The target is a DUF2314 domain-containing protein from Rhodobacterales.

Target sequence: MPRFAIMLLSLSLAFAAPLSGHAQQGPGDESVVSIADDDPAMVDAIETARGHLGQVLTAAINEFGVAHPGLTLKVAFPVESAQMDREVIWLSDISLAQDGMAGRLANDPVAMPGLKFGDEVRFTQDMIYDWGLAGPDDRIFGHFTTRVLLDQIPKAQADEIRTMLSDDPLPEAWR

Starting binder sequence: MIKIFIPSEKKLDKAIEKELEHTKEALQKRYKFWGYKPLSDEEVTKKAKKYIRLKLIGEYEEK

The predicted pose of the binder on its target:
């Protein structure tokens, strides 16, 4: 099914964003921004998010292994694709499972055939790249990788996202 | 290379059509959890659309 996965990739990947100026826009097409694998800001964001993951999971998951409704996790899934090694996607409705964790896809994936928005998937903690935790004011803590991306996306969209995020990515108690 | 997919307006409209009611319900559950009054339909709709945009940004690791 590589042709099917390739077609999904092609469809979703063009919009007017700096891919070092390579982004393309067509009717209904997405734009693509490229970031180097070793980009210092992105590497630091992932490492920082992972460094606090124990605190987040302890705070947000109850004694029955069910997460606070404000917890989301950004998870990297290996995929079978000619162009991609992994699809990174947000999950909600997080819970502990016998050999890892479970969550529901917060979007339709493009390279994970047979899966869609709302489907439950299993993952392990080492696959987690980032997290979000909505606080009492509905401002979202975490999103370390998102905060890096805000400089890479159109200003209007970035500004809208900033209104949803807490000014400080960490609750005061964790600083 | 990490590829970041910024949704088109058309893709966002489709995602809103599909995900809006579920997202509104999830937001009202958060407000209830924190002891807030439920938001009006107008307010929760506005917030839900912002949340959908945030989650719709795609990300892949290229070979």
């Amino acid at each position: 099914m590589p042709r099917f996965a390739i077609m999904l990739l092609s469809l979703s990947l063009a919009f007017a964003a700096p891919l070092s100026g390579h982004a393309q826009q067509g009717p209904g097409d997405e734009s693509v921004v490229s970031i180097a694998d070793d980009d210092p800001a992105m590497v630091d964001a992932i490492e920082t998010a992972r460094g606090h993951l124990g605190q987040v999971l302890t705070a947000a998951i109850n004694e029955f292994g069910v997460a606070h409704p404000g917890l989301t996790l950004k998870v990297a899934f290996p995929v079978e694709s000619a162009q991609m090694d992994r699809e990174v996607i947000w999950l909600s409705d997080i819970s502990l499972a016998q050999d890892g964790m479970a969550g529901r896809l917060a979007n339709d994936p493009v390279a994970m055939p047979g899966l869609k928005f709302g489907d439950e998937v299993r993952f392990t903690q080492d696959m987690i790249y980032d997290w979000g935790l909505a606080g009492p004011d509905d401002r979202i803590f975490g999103h370390f990788t998102t905060r890096v991306l805000l400089d890479q996306i159109p200003k209007a969209q970035a500004d809208e996202i900033r209104t949803m995020l807490s000014d400080d990515p960490l609750p005061e108690a964790w600083r | 290379m990490i590829k970041i997919f910024i949704p088109s307006e058309k893709k966002l409209d489709k995602a809103i059509e599909k995900e809006l009611e579920h997202t509104k319900e999830a937001l009202q559950k958060r407000y209830k959890f924190w002891g807030y009054k439920p938001l009006s339909d107008e307010e929760v709709t506005k917030k839900a659309k912002k949340y959908i945009r945030l989650k719709l940004i795609g990300e892949y690791e290229e070979k």

All structures and effects described here come from computation and remain predictions, untested by experiment.

I6E, in the binder's first strand, made predicted binding much weaker. I6 had rested against target I153 while its backbone paired with target S31. Glutamate kept the backbone hydrogen bond but lost the hydrophobic contact, and the binder shifted, giving up the distant backbone pairing between its E59 and target V88. A carboxylate probably suited this nonpolar spot poorly.

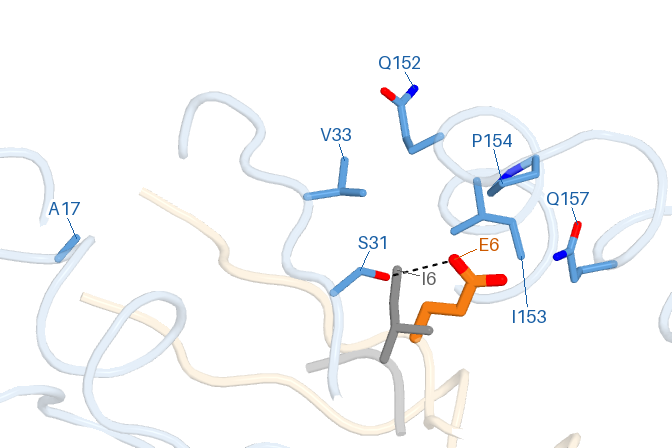
I6E near target S31, V33 and I153, with the old side chain in gray, the new one in orange and target residues in blue. Dashes in these pictures mark polar contacts in a single prediction; the text counts only contacts that most of the models share.

K11Y, in the first helix, was predicted to be strongly deleterious. Tyrosine still touched target E30 but could not reproduce the lysine's salt bridge to it, and the salt bridge from binder R53 to target E160 also disappeared. A rigid aromatic ring may have fitted badly beside this acidic stretch of the target.

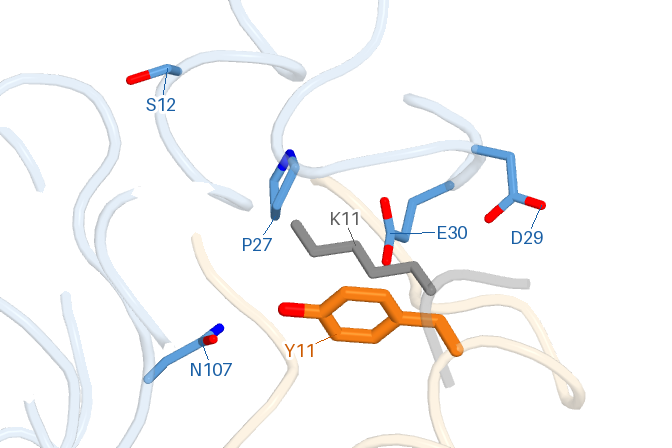
K11Y near target D29 and E30.

With R53Q, in the second helix, predicted binding was weaker. The arginine had formed a salt bridge with target E160, whereas the shorter, uncharged glutamine only grazed E160 and Q157. The loss of reach, charge or both was the likely cost.

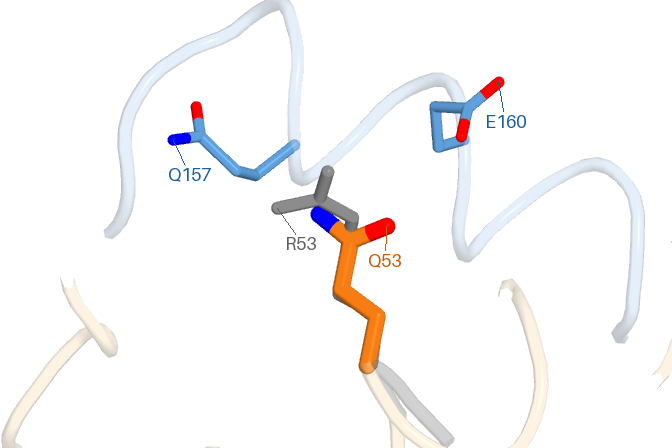
R53Q with target Q157 and E160.

F33L, in the first helix, was predicted to strengthen binding greatly, and the variant became the current lead. The phenylalanine had lain against target H68 and P69, while leucine met target V66, as binder R30 now did too. Removing the ring may have let the helix settle differently against this target loop. The gain came even though the binder lost its R53 salt bridge to target E160 and its Y31 hydrogen bond to target D138.

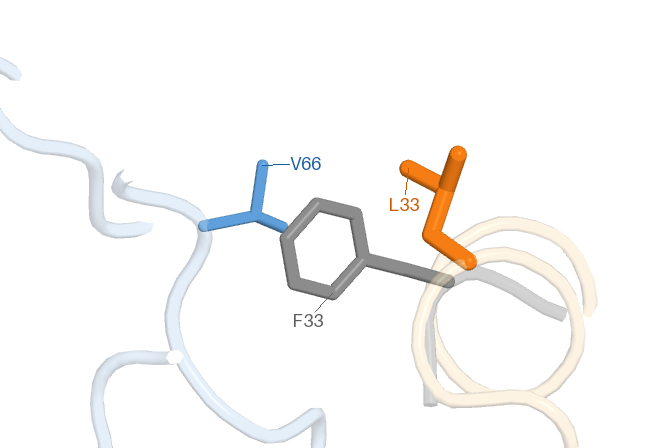
F33L beside target V66, with the old binder overlaid on the new pose.

L33V, at the same position, was predicted to be neutral. Valine kept the contact with target V66, suggesting that the length of leucine was not required. The current lead retained L33.

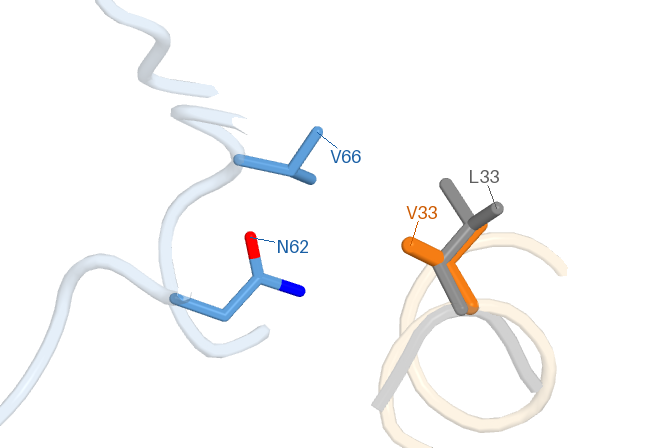
L33V with target N62 and V66.

I6L, in the first strand, left predicted binding essentially unchanged and was not kept. Leucine preserved both the backbone pairing with target S31 and the contact with target I153, and it also leaned against S31. Set beside I6E, this suggested that the position needed nonpolar character more than a particular branching pattern.

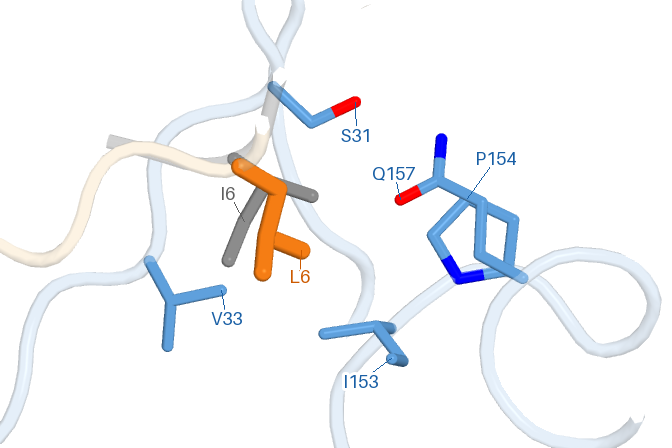
I6L among target S31, V33 and I153.

L56Y, at the end of the second helix, was predicted to weaken binding. L56 had made a hydrogen bond to target N107 through its backbone. Tyrosine lay against N107 instead, and the hydrogen bond passed to binder K55, while binder E61 lost its close packing with target Y129. The larger ring may have nudged this segment out of position, though the contacts gave no clear cause.

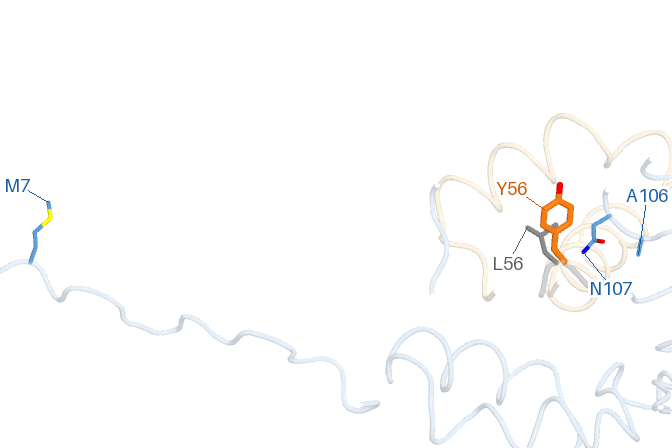
L56Y near target A106 and N107.

For P7E, at the end of the first strand, predicted binding was far weaker. The proline's backbone hydrogen bond to target Q157 was lost, and the new carboxylate sat close to target E30. Repulsion between the acids was a plausible cause, perhaps compounded by losing the backbone restraint that proline provides.

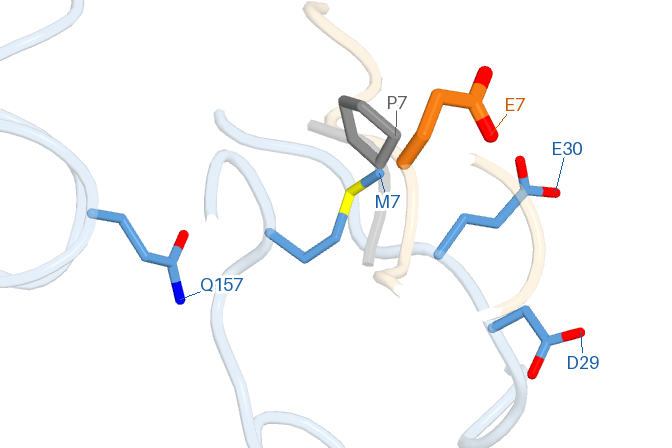
P7E with target D29, E30 and Q157.

R30Q, in the first helix, was predicted to be deleterious. In the current lead, R30 lay against target V66, P69 and D93, formed a salt bridge with D93, and donated hydrogen bonds to the backbone of target A67, D93 and I94. Glutamine only rested against target H68 and P69. It apparently could not replace arginine's long reach and charged guanidinium group, which can engage several acceptors at once.

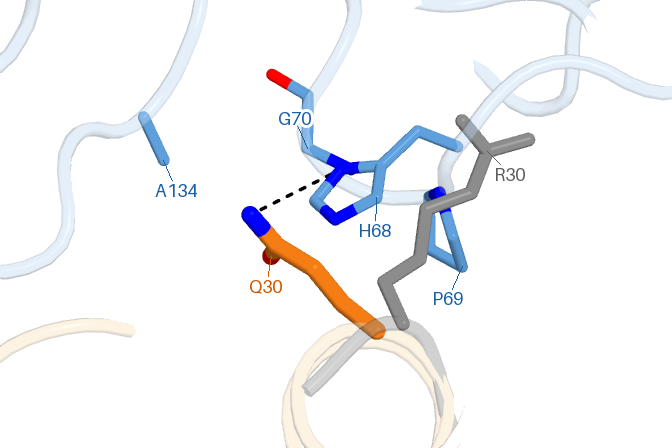
R30Q near target H68, P69 and G70, with the old binder overlaid on the new pose.

K11M, in the first helix, had no appreciable effect on predicted binding and was set aside. In the model of the current lead, K11 merely brushed target M7, while methionine lay against target E30. Positive charge was therefore dispensable in this background. The earlier K11Y result may have reflected the ring's shape more than the missing charge, although it arose in a different lead.

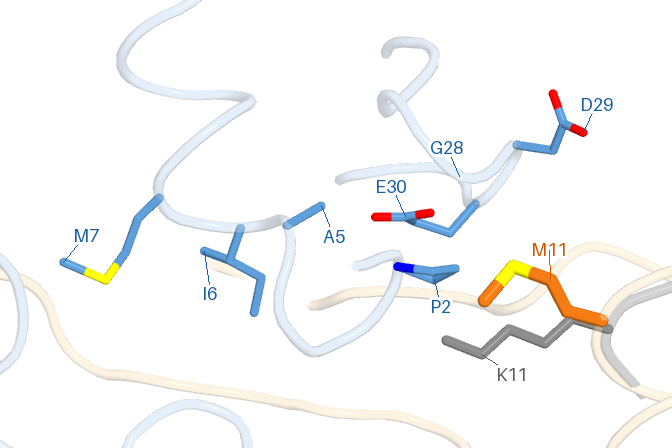
K11M near target M7, D29 and E30.

With F5L, in the first strand, predicted binding was stronger, and the substitution joined F33L in the current lead. Both side chains contacted target V32, but new contacts appeared nearby: binder K3 with V32, binder I6 with target V33, and binder L12 with target Q157. The smaller aliphatic side chain may have allowed the paired strands to fit more closely.

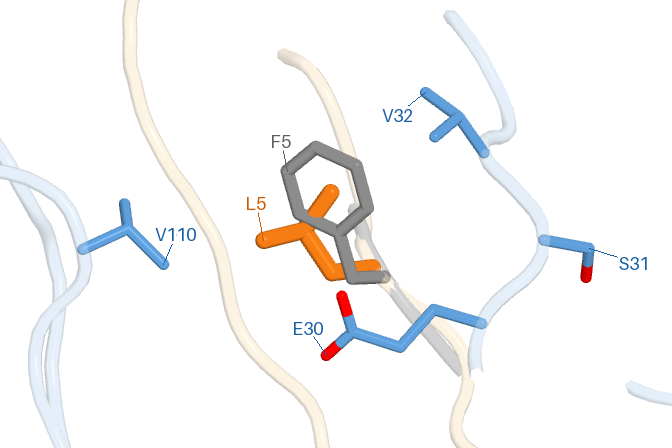
F5L with target E30, S31 and V32.

Y36F, in the loop between the helices, was predicted to be neutral, so Y36 stayed. Phenylalanine kept the ring against target H68 and also reached target P69. The tyrosine hydroxyl seemed to contribute little.

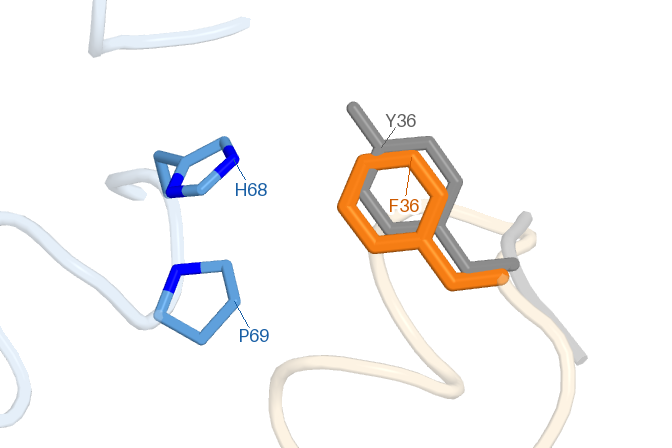
Y36F beside target H68 and P69.

L33D, in the first helix, left predicted binding about the same and was not adopted. Aspartate still touched target V66, although binder R30 lost its salt bridge to target D93. Since leucine, valine and aspartate all performed alike, the benefit of F33L probably came from removing the bulky ring rather than from a specific hydrophobic contact.

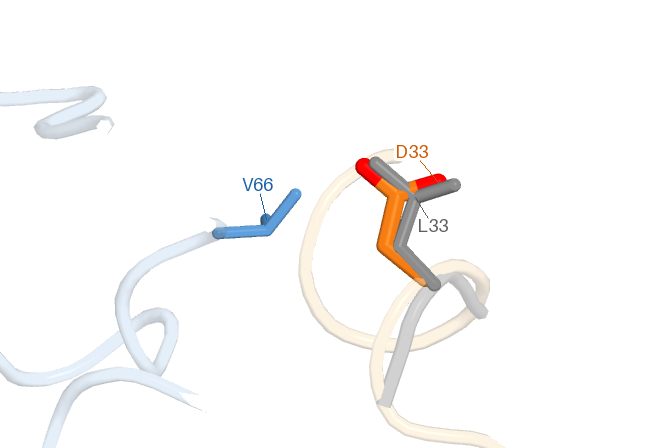
L33D beside target V66.

E59K, in the second strand, was predicted to weaken binding. E59 had formed a salt bridge with target K74 and had lain against target V88, pairing with its backbone. Lysine lost these interactions, instead touching target I89 and forming hydrogen bonds to target N107 and the backbone of D108. Reversing the charge likely drove the side chain away from K74 and disturbed the strand pairing, which the new contacts did not make up for.

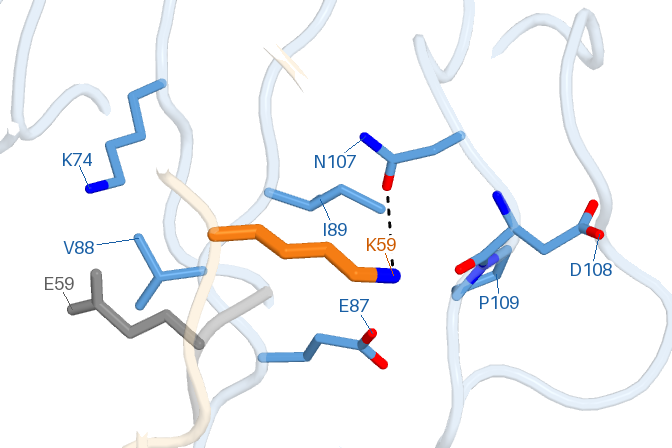
E59K among target K74, V88, I89, N107 and D108.

K55A, in the second helix, was predicted to be beneficial and was carried into the current lead. The lysine had lain across target T72, W90 and A106. Alanine gave up T72 but kept W90 and A106, and its backbone formed a hydrogen bond to target N107. This largely nonpolar patch offered lysine no acidic partner, so removing the charge may have spared the cost of shielding it from water.

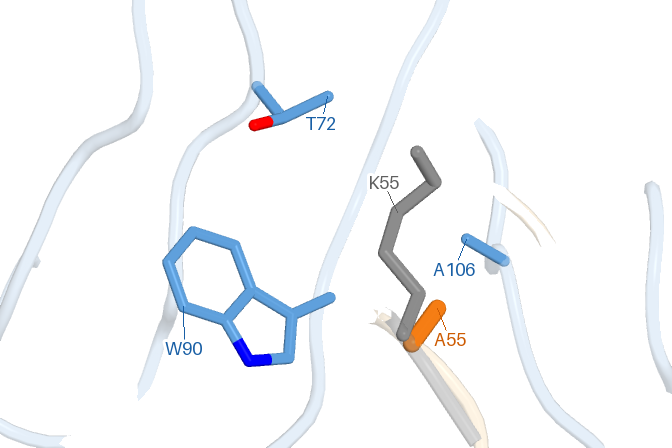
K55A with target T72, W90 and A106.

When that alanine was replaced in A55M, predicted binding held steady, and A55 was retained. Methionine restored the contact with target T72 and kept W90 and A106, but lost the backbone hydrogen bond to target N107. The site thus had room for a long side chain, supporting the inference that lysine's charge, more than its size, had been the drawback.

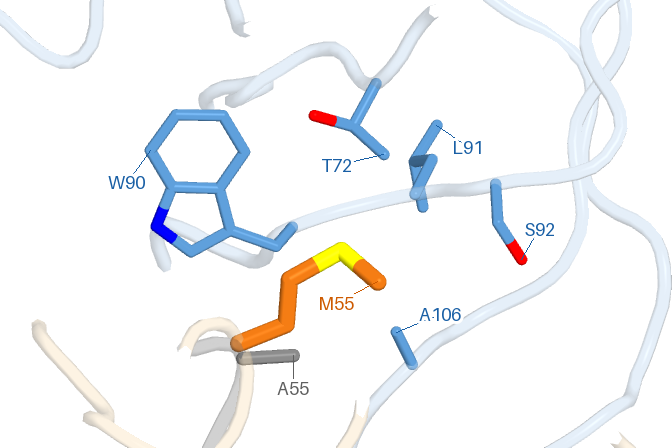
A55M near target T72, W90 and A106.

K11R, in the first helix, was predicted to be neutral and was not kept. In the model of the current lead, K11 lay against target D29 and E30 and formed a salt bridge with E30. Arginine preserved the salt bridge without the close packing. As with methionine, a long, flexible side chain was tolerated but brought no advantage.

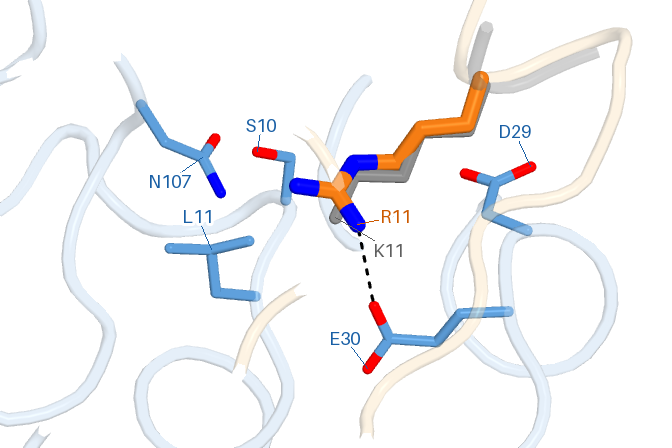
K11R near target D29 and E30.

The best design overall was F5L/F33L/K55A. Its predicted binding was much stronger than that of the starting binder, and its interface was modelled with confidence.

Final binder sequence: MIKILIPSEKKLDKAIEKELEHTKEALQKRYKLWGYKPLSDEEVTKKAKKYIRLALIGEYEEK

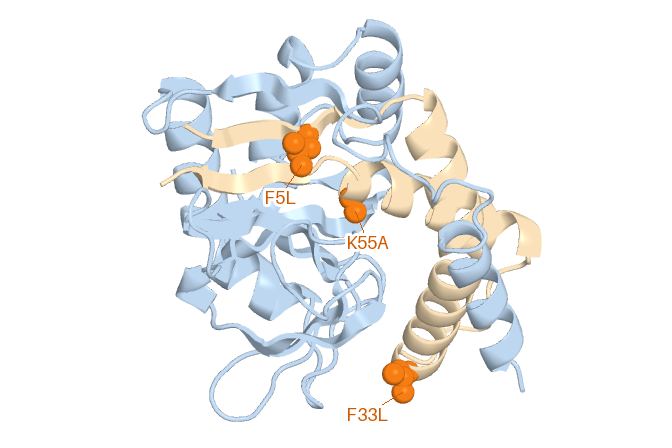
The whole final complex, with the target in pale blue, the binder in pale orange and the side chains that differ from the start as orange spheres.

The predictions favored a binder that paired a strand with each of two target segments. Binder I2, I4 and I6 made backbone hydrogen bonds with target I35, V33 and S31. Here the preference was for leucine over phenylalanine at binder position 5, isoleucine or leucine at 6 against target I153, and proline over glutamate at 7. In the other strand, binder E59 and E61 paired with target V88 and D85/R86 and formed salt bridges with target K74 and R86, and position 59 did better with an acid than a base.

Along the helices, the predictions favored arginine at binder position 30, facing target D93, and a modest, non-aromatic side chain at 33, beside target V66. They preferred arginine to glutamine at 53, near target E160, and uncharged alanine or methionine at 55, over target W90 and A106. Binder W34 against the target loop around H68, and L54 against target H143, I161 and M164, also carried the modelled interface, but neither was varied. Binder position 11 accepted lysine, arginine or methionine, and 36 accepted tyrosine or phenylalanine.

The features to avoid, according to the predictions, were glutamate at binder positions 6 and 7, lysine at 55 and 59, and aromatic rings at 5, 11, 33 and 56. Every retained substitution made a side chain smaller, suggesting that this target rewarded the removal of ill-fitting bulk or unpartnered charge, provided the strand pairing and the well-matched charges at binder positions 30 and 59 stayed in place.